# A minibinder for a Budviciaceae ABC transporter substrate-binding protein

A tryptophan on a loop, with other aromatic side chains nearby, marks this site on the target, an ABC transporter substrate-binding protein from Budviciaceae.

Target sequence: MNKRLLMLFITLIFSISTVYAGEWPKEVTDVLGNKVVLKQKPKRVILASGYSFVALTFVEENPTDILVGWGSELKKLDVETYNLYLKTFPKLADLKVIGSGSGDELSTETILSLSPDLVIFEGWQAQRSQNLIALLNKSGIPVAFIDFYQSPLENTVPSIRVLGQLLDKEQKAEELISFYQTHMDKLTSRLNDPRIQSPSVLLHAYPGVWDCCWSSGSGGIGEYISLFKGLNVGAEKFPTANGGTLSLEYLIQKSPQVYIATGHSAVDPHKALPLGTSVDMAISQRQLKVLVEQKGINTFDAVKQGRVHGFWNYFSGSPFNIVGAEVMAKWLQPEVYQDIDPQKTMDELNQHFLPVTLTGTYWLTLQR

Starting binder, 68 residues: SVDDMTIYELAKEFQENMKKFEALGLNIKTPEGRALFDRNLKLAYVLSQDPGLEGLVEQFLDAVKKAN

Co-folded model of the target and the binder:
């Protein structure tokens, strides 16, 4: 390529970037393919799910300046992360709760009373909230979708980009995307390594909350198992459903080579696996040990070989899922990914992309 | 209201209802069986929104379909 063509190409890229920054009205295509027209920079934003809050703060460092309402999920189900953000943003205590995205219904009356100029939904809410979404559209209120949960491999980068476009934070969004893609490429570039194995994996969802044993399927967190060449026992048994109940007898016969239990901080620390913000590693280690010492589970090849892990359930709710991907890569292919450092990746996300610092126990390997 | 319940409370109620419903043969043709079906379908939709539990609704509906 001659120098004139390179200079024209560089100039064109720069010109395109400057044309889109701060220009209104703006059209944004969301992760469901909807054309979202914003007449001006949003100043009154509702999060239809409280789980979207952490993801939003990766691109919006002053969330309380623009948020007028949210779903209750963060406060109810990840209270330690909520309390961490509350210390930096005390106005979160006054943010209007519009219901629960996962609950009976969102309050249409409350949402309309807040006079929002943008409502952000997660993709999984589309069917359950279809009447509310139709009403918001008819009322001329912009609605946009993001997805970090259902299809994180496909939709994480587009969701970060959509958030950047919606909130006039395109440069910060593209910096985060570049970081995310650099780390993901380091993982995916090694998938043809001749040392790659195909371990059988049980992704045991919420042990101690469900009777034994719910196995997660191929979607969501399960996408990382398939990506890193694991053989997901739940996906094998339930190829069309995204998980299901496996009997302990079936699992004893399968004898998974890797055991991964999920949890979060709101679980009973004497019955289940606590994981997440402010969770003490000693508590997570104790509970993971109790779980795998149970009769039947203690016979798994995973337990005999020390391939027993805990995985924070809410990695899939935000760009933190890159840390989850790195952890999965190391657990499933330890010889290939020895140099990958998920703690460093999480530290860099905390330092460069978040207005707070999340600390706690988000993953572990059972100590012998 | 399900909006006021933790995931632990939701899962506990679902599983307790399933024991009652299974004792009825998962039969939706009676008022009691229909009430358990309707309540647990709602609980399953709420629970299925948590990562890792996405298959709960389909598993529940398949079990009821096979029994009826």
């Amino acid at each position: 390529m001659n120098k004139r063509l390179l200079m024209l190409f560089i100039t064109l890229i720069f010109s395109i970037s400057t044309v889109y920054a701060g220009e209104w009205p703006k059209e944004v295509t969301d992760v469901l393919g909807n054309k979202v027209v914003l007449k001006q920079k949003p100043k009154r934003v509702i999060l239809a799910s409280g789980y979207s809050f952490v993801a939003l703060t990766f691109v919006e460092e002053n969330p309380t300046d623009i948020l007028v309402g949210w779903g209750s999920e963060l406060k109810k189900l990840d209270v330690e992360t909520y309390n961490l953000y509350l210390k930096t943003f005390p106005k979160l205590a006054d943010l209007k709760v519009i219901g629960s995205g996962s609950g009976d219904e969102l309050s249409t009356e409350t949402i309309l009373s807040l006079s929002p100029d943008l409502v952000i939904f997660e993709g999984w809410q589309a069917q359950r909230s279809q009447n509310l979404i139709a009403l918001l559209n008819k009322s001329g209120i912009p609605v946009a979708f993001i997805d970090f949960y259902q299809s994180p491999l496909e939709n994480t980068v587009p969701s970060i980009r959509v958030l950047g476009q919606l909130l006039d934070k395109e440069q910060k969004a593209e910096e985060l995307i570049s970081f995310y893609q650099t780390h993901m490429d380091k993982l995916t570039s090694r998938l043809n390594d001749p040392r790659i194995q195909s371990p059988s994996v049980l992704l045991h969802a919420y042990p101690g909350v469900w009777d034994c044993c719910w196995s997660s399927g191929s979607g969501g967190i399960g996408e990382y198992i398939s990506l890193f060449k694991g053989l997901n026992v739940g996906a094998e048994k339930f190829p069309t459903a995204n998980g299901g109940t496996l009997s302990l007898e079936y699992l004893i016969q399968k004898s998974p080579q890797v055991y991964i239990a999920t949890g979060h901080s709101a679980v009973d620390p004497h019955k289940a696996l606590p994981l997440g913000t402010s969770v003490d590693m000693a508590i997570s280690q104790r509970q993971l040990k109790v779980l795998v010492e149970q009769k039947g589970i203690n016979t798994f090849d995973a337990v005999k070989q020390g391939r027993v892990h805990g995985f924070w359930n809410y990695f899939s709710g935000s760009p933190f899922n890159i840390v989850g991907a790195e952890v999965m890569a190391k657990w499933l292919q330890p010889e290939v990914y020895q140099d990958i450092d998920p703690q460093k990746t999480m530290d860099e996300l905390n330092q460069h992309f978040l207005p707070v610092t999340l600390t706690g126990t988000y993953w572990l390997t059972l100590q012998r | 209201s399900v909006d006021d319940m933790t995931i632990y409370e939701l899962a506990k109620e679902f599983q307790e209802n399933m024991k009652k419903f299974e004792a009825l043969g998962l039969n939706i043709k009676t008022p009691e069986g229909r009430a358990l079906f309707d309540r647990n379908l709602k609980l399953a939709y709420v629970l299925s929104q948590d990562p890792g539990l996405e298959g709960l609704v389909e598993q529940f509906l398949d079990a009821v379909k096979k029994a009826n």

All structures and binding outcomes here are computed, not measured. Each round makes swaps in the working design, the best binder so far, and is judged against it. Swaps carry forward only where stated.

## Around the aromatic patch

Q: Round 1 makes S1T and L53E. Binder Ser1 hydrogen-bonds to target Asp104, and Leu53 rests against target Tyr206 and Trp214. What happens?

A: The pair is predicted to impair binding, and the variant cannot be placed reliably. Putting a charge among aromatic rings is probably costly.

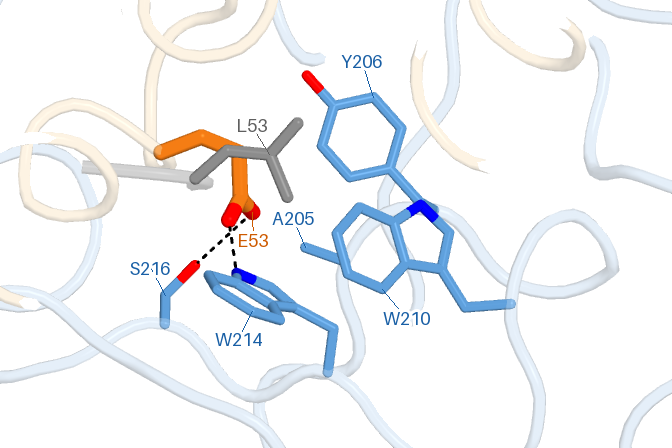
L53E beside target Tyr206, Trp210 and Trp214, with the old side chain gray, the new one orange and target residues blue. Here and below, any dashes link polar atoms that lie close in one sampled model; a bond that most other predictions lack is treated as absent in the text.

Q: Binder Ala11 touches target Val209 and Trp210, while Asp50 meets target Tyr206. How do A11Y and D50V fare in round 2?

A: They are predicted to be harmful. No dependable structure emerges, though tyrosine may be too bulky for alanine's space.

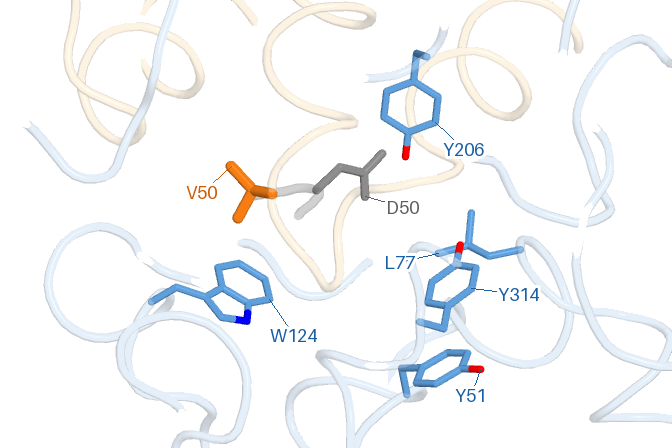
D50V among target Leu77, Trp124, Tyr206 and Tyr314.

Q: Round 3 tries Q15E and Y45Q. Binder Gln15 touches target Trp210 and Asp211, hydrogen-bonding to the latter's backbone; Tyr45 lies against target Arg128. What follows?

A: Binding is predicted to be impaired, with the arrangement uncertain. Glutamate may repel Asp211, or the lost ring may matter.

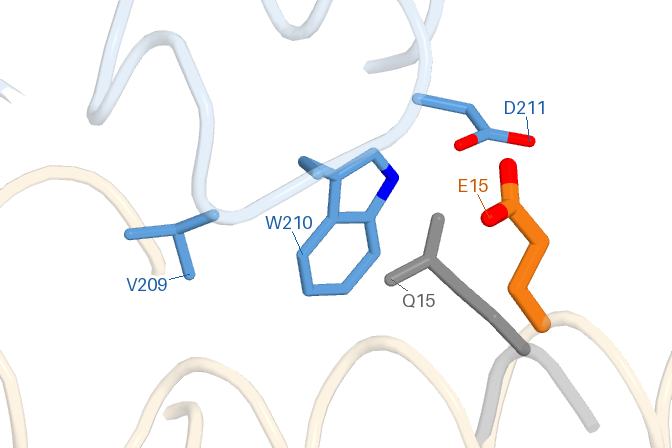
Q15E near target Val209, Trp210 and Asp211.

Q: In round 4, Q15I replaces the same glutamine, and L56F changes a leucine touching target Trp210 and Trp214. What is the effect?

A: The swaps are predicted to be harmful. Isoleucine's side chain cannot hydrogen-bond, but without a trustworthy structure the cause stays open.

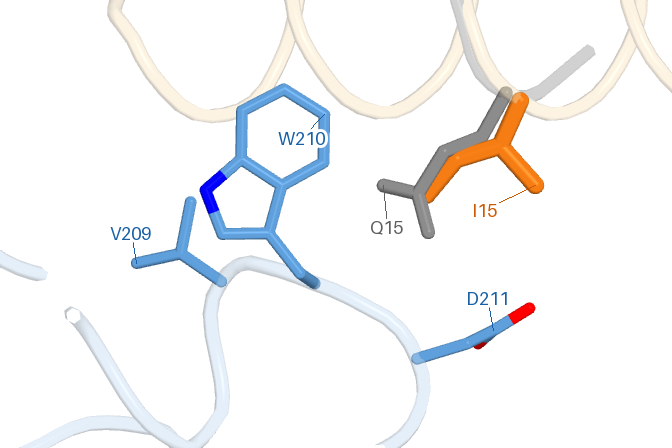
Q15I near target Val209, Trp210 and Asp211.

## The second helix and its following loop

Q: Round 5 combines L47F, Q49Y and E54M. Binder Leu47 touches target Trp210, Gln49 meets target Ser102 and Trp124, and Glu54 contacts target Asn242. What results?

A: The combination is predicted to improve binding greatly and becomes the working design. Phe47 stays against Trp210. Tyr49 keeps glutamine's partners and adds target Leu77, Tyr149 and Tyr314, hydrogen-bonding to the last. Met54 lies along target Gln150, Gly219 and Gly220, its backbone hydrogen-bonded to that of target Gly243. Broader nonpolar packing probably helps, though no single swap can be credited.

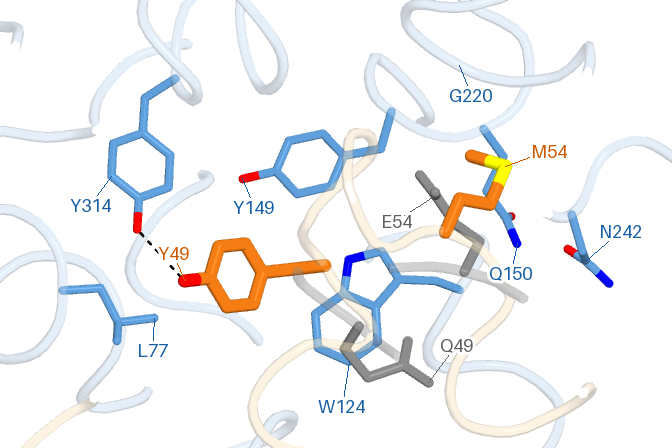
Q49Y and E54M with target Trp124, Tyr149, Gln150 and Tyr314.

Q: Round 6 applies F47N to the ring against target Trp210, and M54A to the methionine along target Gln150 and the glycines. How does it go?

A: This is predicted to impair binding. Asn47 still meets Trp210, but Ala54 only grazes target Tyr149 and Asn242. Both smaller side chains probably bury less surface.

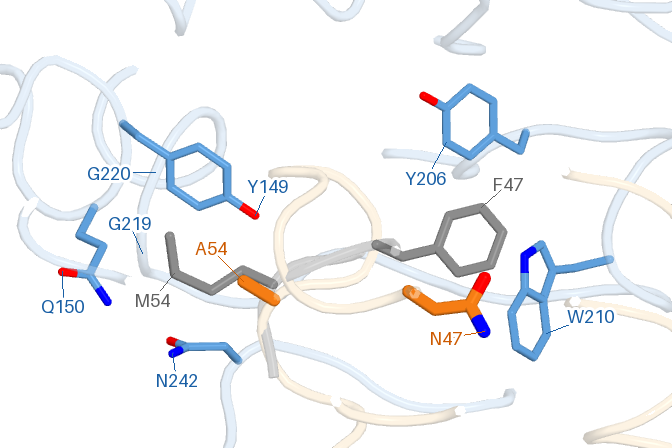
M54A and F47N with target Gln150, Trp210, Gly219 and Gly220.

## The amino terminus and the aromatic contacts

Q: Binder Val2 sits against target Gly103 and Asp104, with backbone hydrogen bonds to target Lys76 and Asp104. Binder Phe14 touches target Trp210, and Glu58 skims target Asn242. What do V2R, F14Y and E58K do in round 7?

A: They are predicted to be very harmful. No reliable complex is available to explain why.

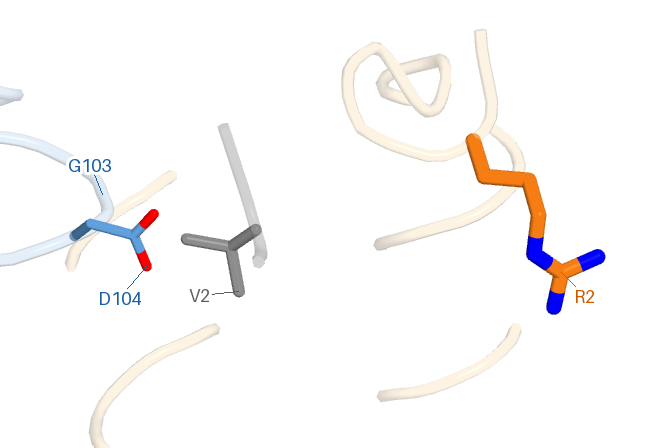
V2R near target Gly103 and Asp104, with the variant overlaid on the earlier design's pose.

Q: Round 8 brings S48A and L53F. Binder Ser48 touches target Trp124; Leu53 nestles among target Ala205, Tyr206, Trp210 and Trp214. What changes?

A: The pair is predicted to impair binding. Ala48 retains Trp124, while Phe53 keeps the rings but loses Ala205, and the binder's amino terminus sheds some packing. Leucine's shape may suit this recess better.

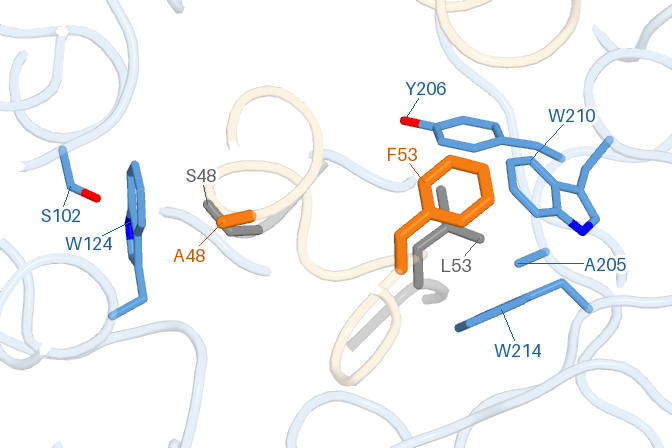
L53F and S48A with target Trp124, Ala205, Tyr206 and Trp214.

Q: In round 9, V2A shortens the valine beside target Gly103 and Asp104, and K19S replaces a lysine that hardly reaches target Asp211. What is the outcome?

A: Binding is predicted to be severely impaired, and the binder's placement is uncertain. Lost valine packing is plausible, though K19S may contribute.

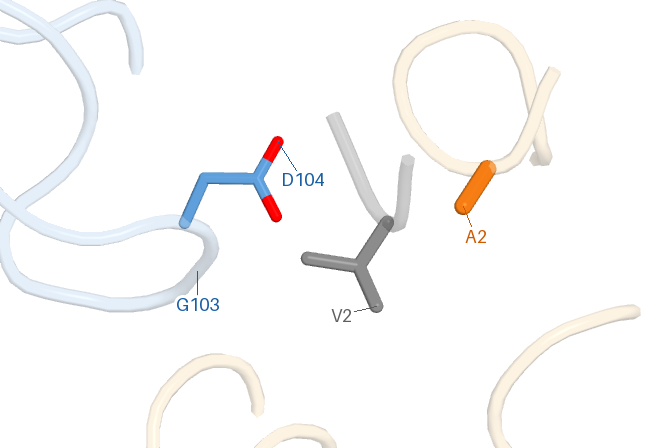
V2A near target Gly103 and Asp104, with the variant superimposed on the earlier design's pose.

Q: Round 10 makes V2L, F47Y and M54R, at residues whose target partners include Gly103, Trp210 and Gln150, respectively. How does it fare?

A: The set is predicted to be very harmful. Leu2 keeps only its backbone bond to target Lys76, while Tyr47 remains against Trp210. Arg54 hydrogen-bonds to the backbones of target Tyr149 and Gln150 but loses methionine's glycine contacts. The new bonds apparently cannot offset the lost packing.

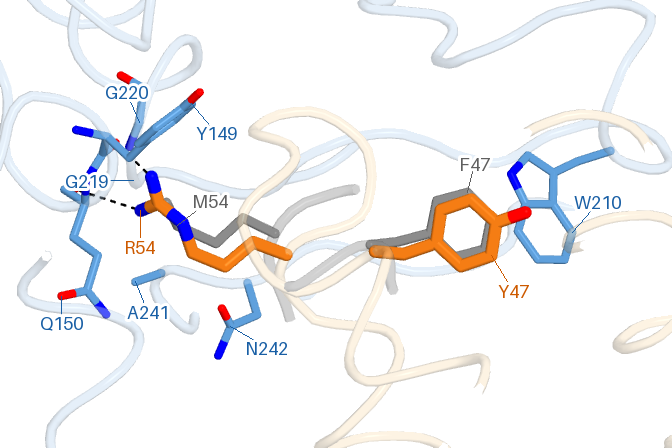
M54R and F47Y with target Tyr149, Gln150, Trp210 and Asn242.

## Along the helices

Q: Binder Asn40 has no lasting target contact, and Pro51 touches target Ile221 and Ser316. What comes of N40Q and P51Y in round 11?

A: These swaps are predicted to be very helpful and join the working design. Gln40 still lacks a steady partner, whereas binder Tyr51 meets target Leu77, Tyr206 and His264. Binder Asp3 also gains a salt bridge to target Lys76. The new ring is the likelier cause, although it is not tested alone.

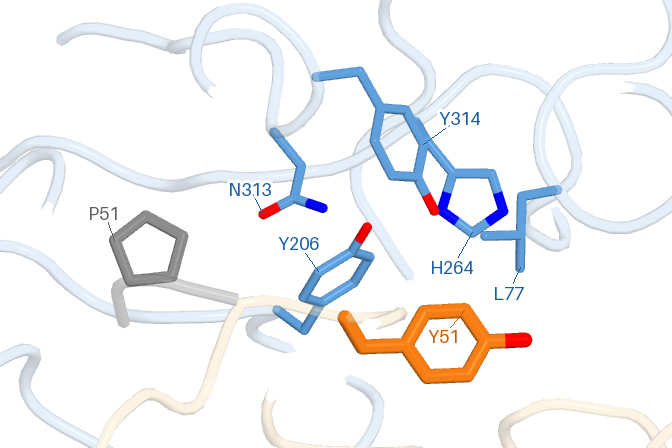
P51Y among target Leu77, Tyr206 and His264, with the old binder overlaid on the new pose.

Q: Round 12 tries Q15R and L56K. Binder Gln15 now only brushes target Asp211, and Leu56 rests on target Trp214. What happens?

A: The pair is predicted to be harmless, with no clear gain, so the working design stands. Arg15 finds no steady partner. Lys56 still touches Trp214, perhaps because its hydrocarbon stem can stand in for leucine.

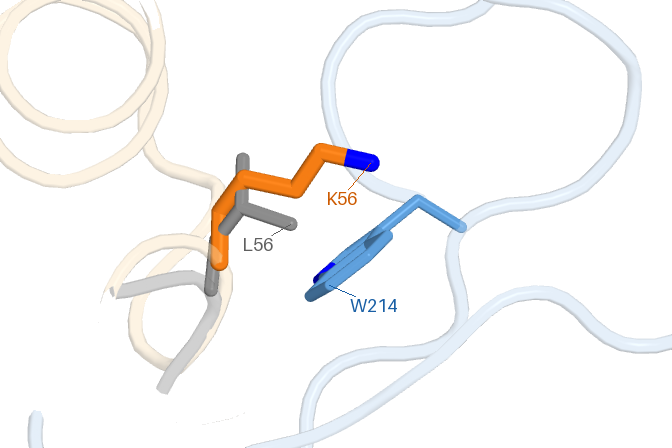
L56K beside target Trp214.

Q: Binder Tyr8 contacts target Val209, Asp268 and Lys271, hydrogen-bonding to Asp268's backbone, while Phe47 meets target Trp210. What do Y8L and F47L do in round 13?

A: They are predicted to impair binding. Leu8 retains only Lys271, and Leu47 scarcely reaches Trp210. Leucine seems to lack the reach of these rings.

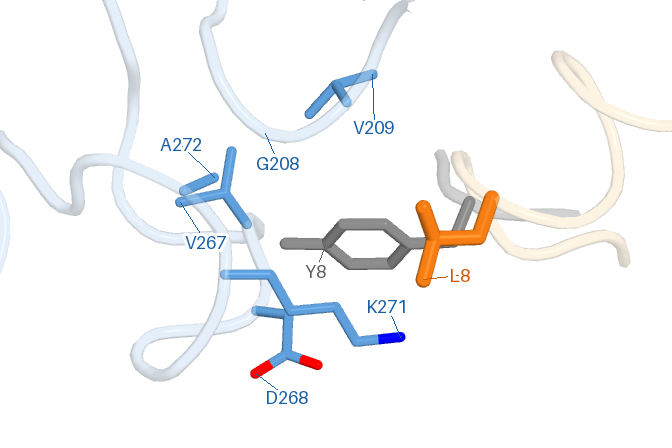
Y8L near target Val209, Asp268 and Lys271.

## The charged edge and the central contacts

Q: Round 14 combines D3E, L53F and G55I. Binder Asp3 forms a salt bridge with target Lys76 and hydrogen bonds with target Ser100 and Asp104. Leu53 touches target Ala205, Trp210 and Trp214; Gly55 grazes target Asn242. What follows?

A: Together they are predicted to impair binding sharply, leaving no credible placement. Glutamate's extra length could disturb the polar network, but L53F also appears in round 8's setback, and isoleucine may strain the binder's loop.

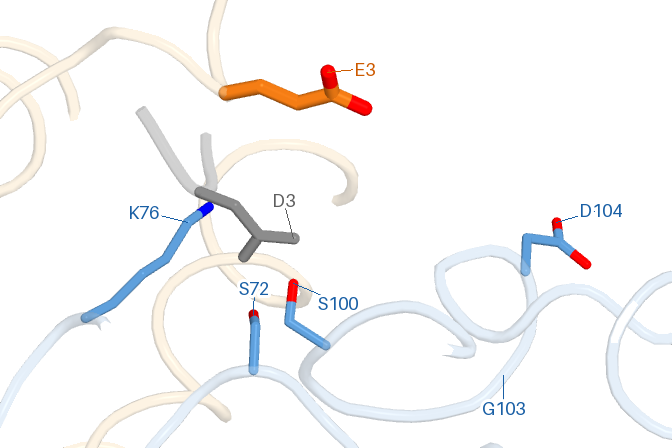
D3E among target Lys76, Ser100 and Asp104.

Q: In round 15, D3I replaces that same aspartate, and Y51F removes the hydroxyl from the ring against target Leu77, Tyr206 and His264. What results?

A: The pair is predicted to be harmful. Ile3 holds no steady contact, Phe51 loses Leu77, and binder Asp50 loses its salt bridge to target Lys76. The missing polar contacts probably contribute.

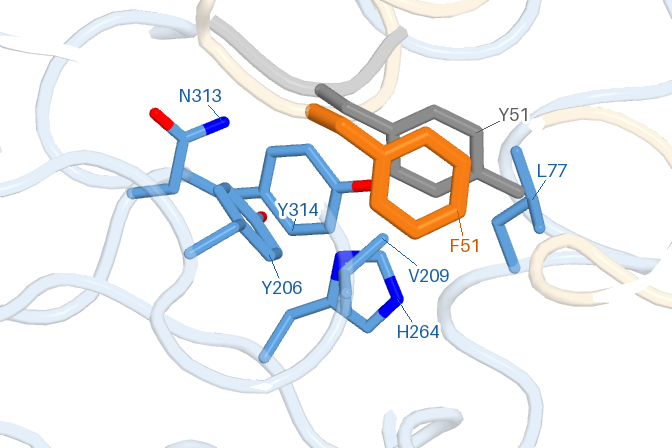
Y51F among target Leu77, Tyr206 and His264.

## The whole interface

The best design comes from round 11. It carries N40Q, L47F, Q49Y, P51Y and E54M, which together are predicted to improve binding greatly over the start.

Final sequence: SVDDMTIYELAKEFQENMKKFEALGLNIKTPEGRALFDRQLKLAYVFSYDYGLMGLVEQFLDAVKKAN

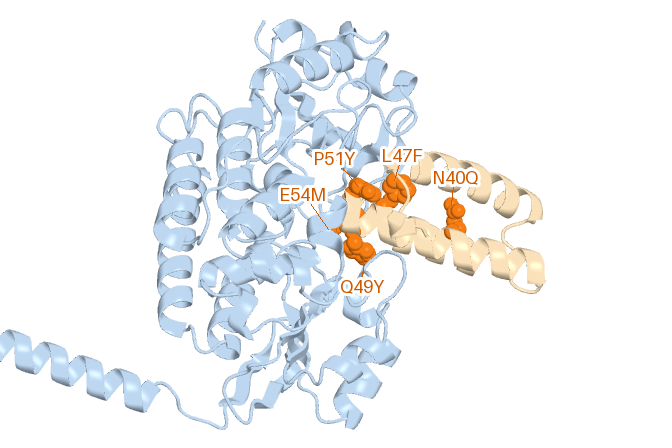
The final complex, with the target pale blue, the binder pale orange and side chains that differ from the start as orange spheres.

The predictions favor aromatic side chains on the binder's second helix: Phe47 against target Trp210, Tyr49 against target Trp124 and Tyr149, and Tyr51 against target Leu77, Tyr206 and His264. In the following loop, they favor Leu53 beside the target's tryptophans and a long, uncharged Met54 along target Gly219 and Gly220. Elsewhere they favor keeping the binder's compact Val2, its Asp3 paired with target Lys76, and its Tyr8 reaching target Asp268.

Because swaps come in groups, each preference is an inference. Binder positions 15 and 56 appear to tolerate long, positively charged side chains. The predictions argue against resizing Val2, replacing Asp3, putting a charge or ring at 53, shortening or charging Met54, and giving up the rings at 8 and 47.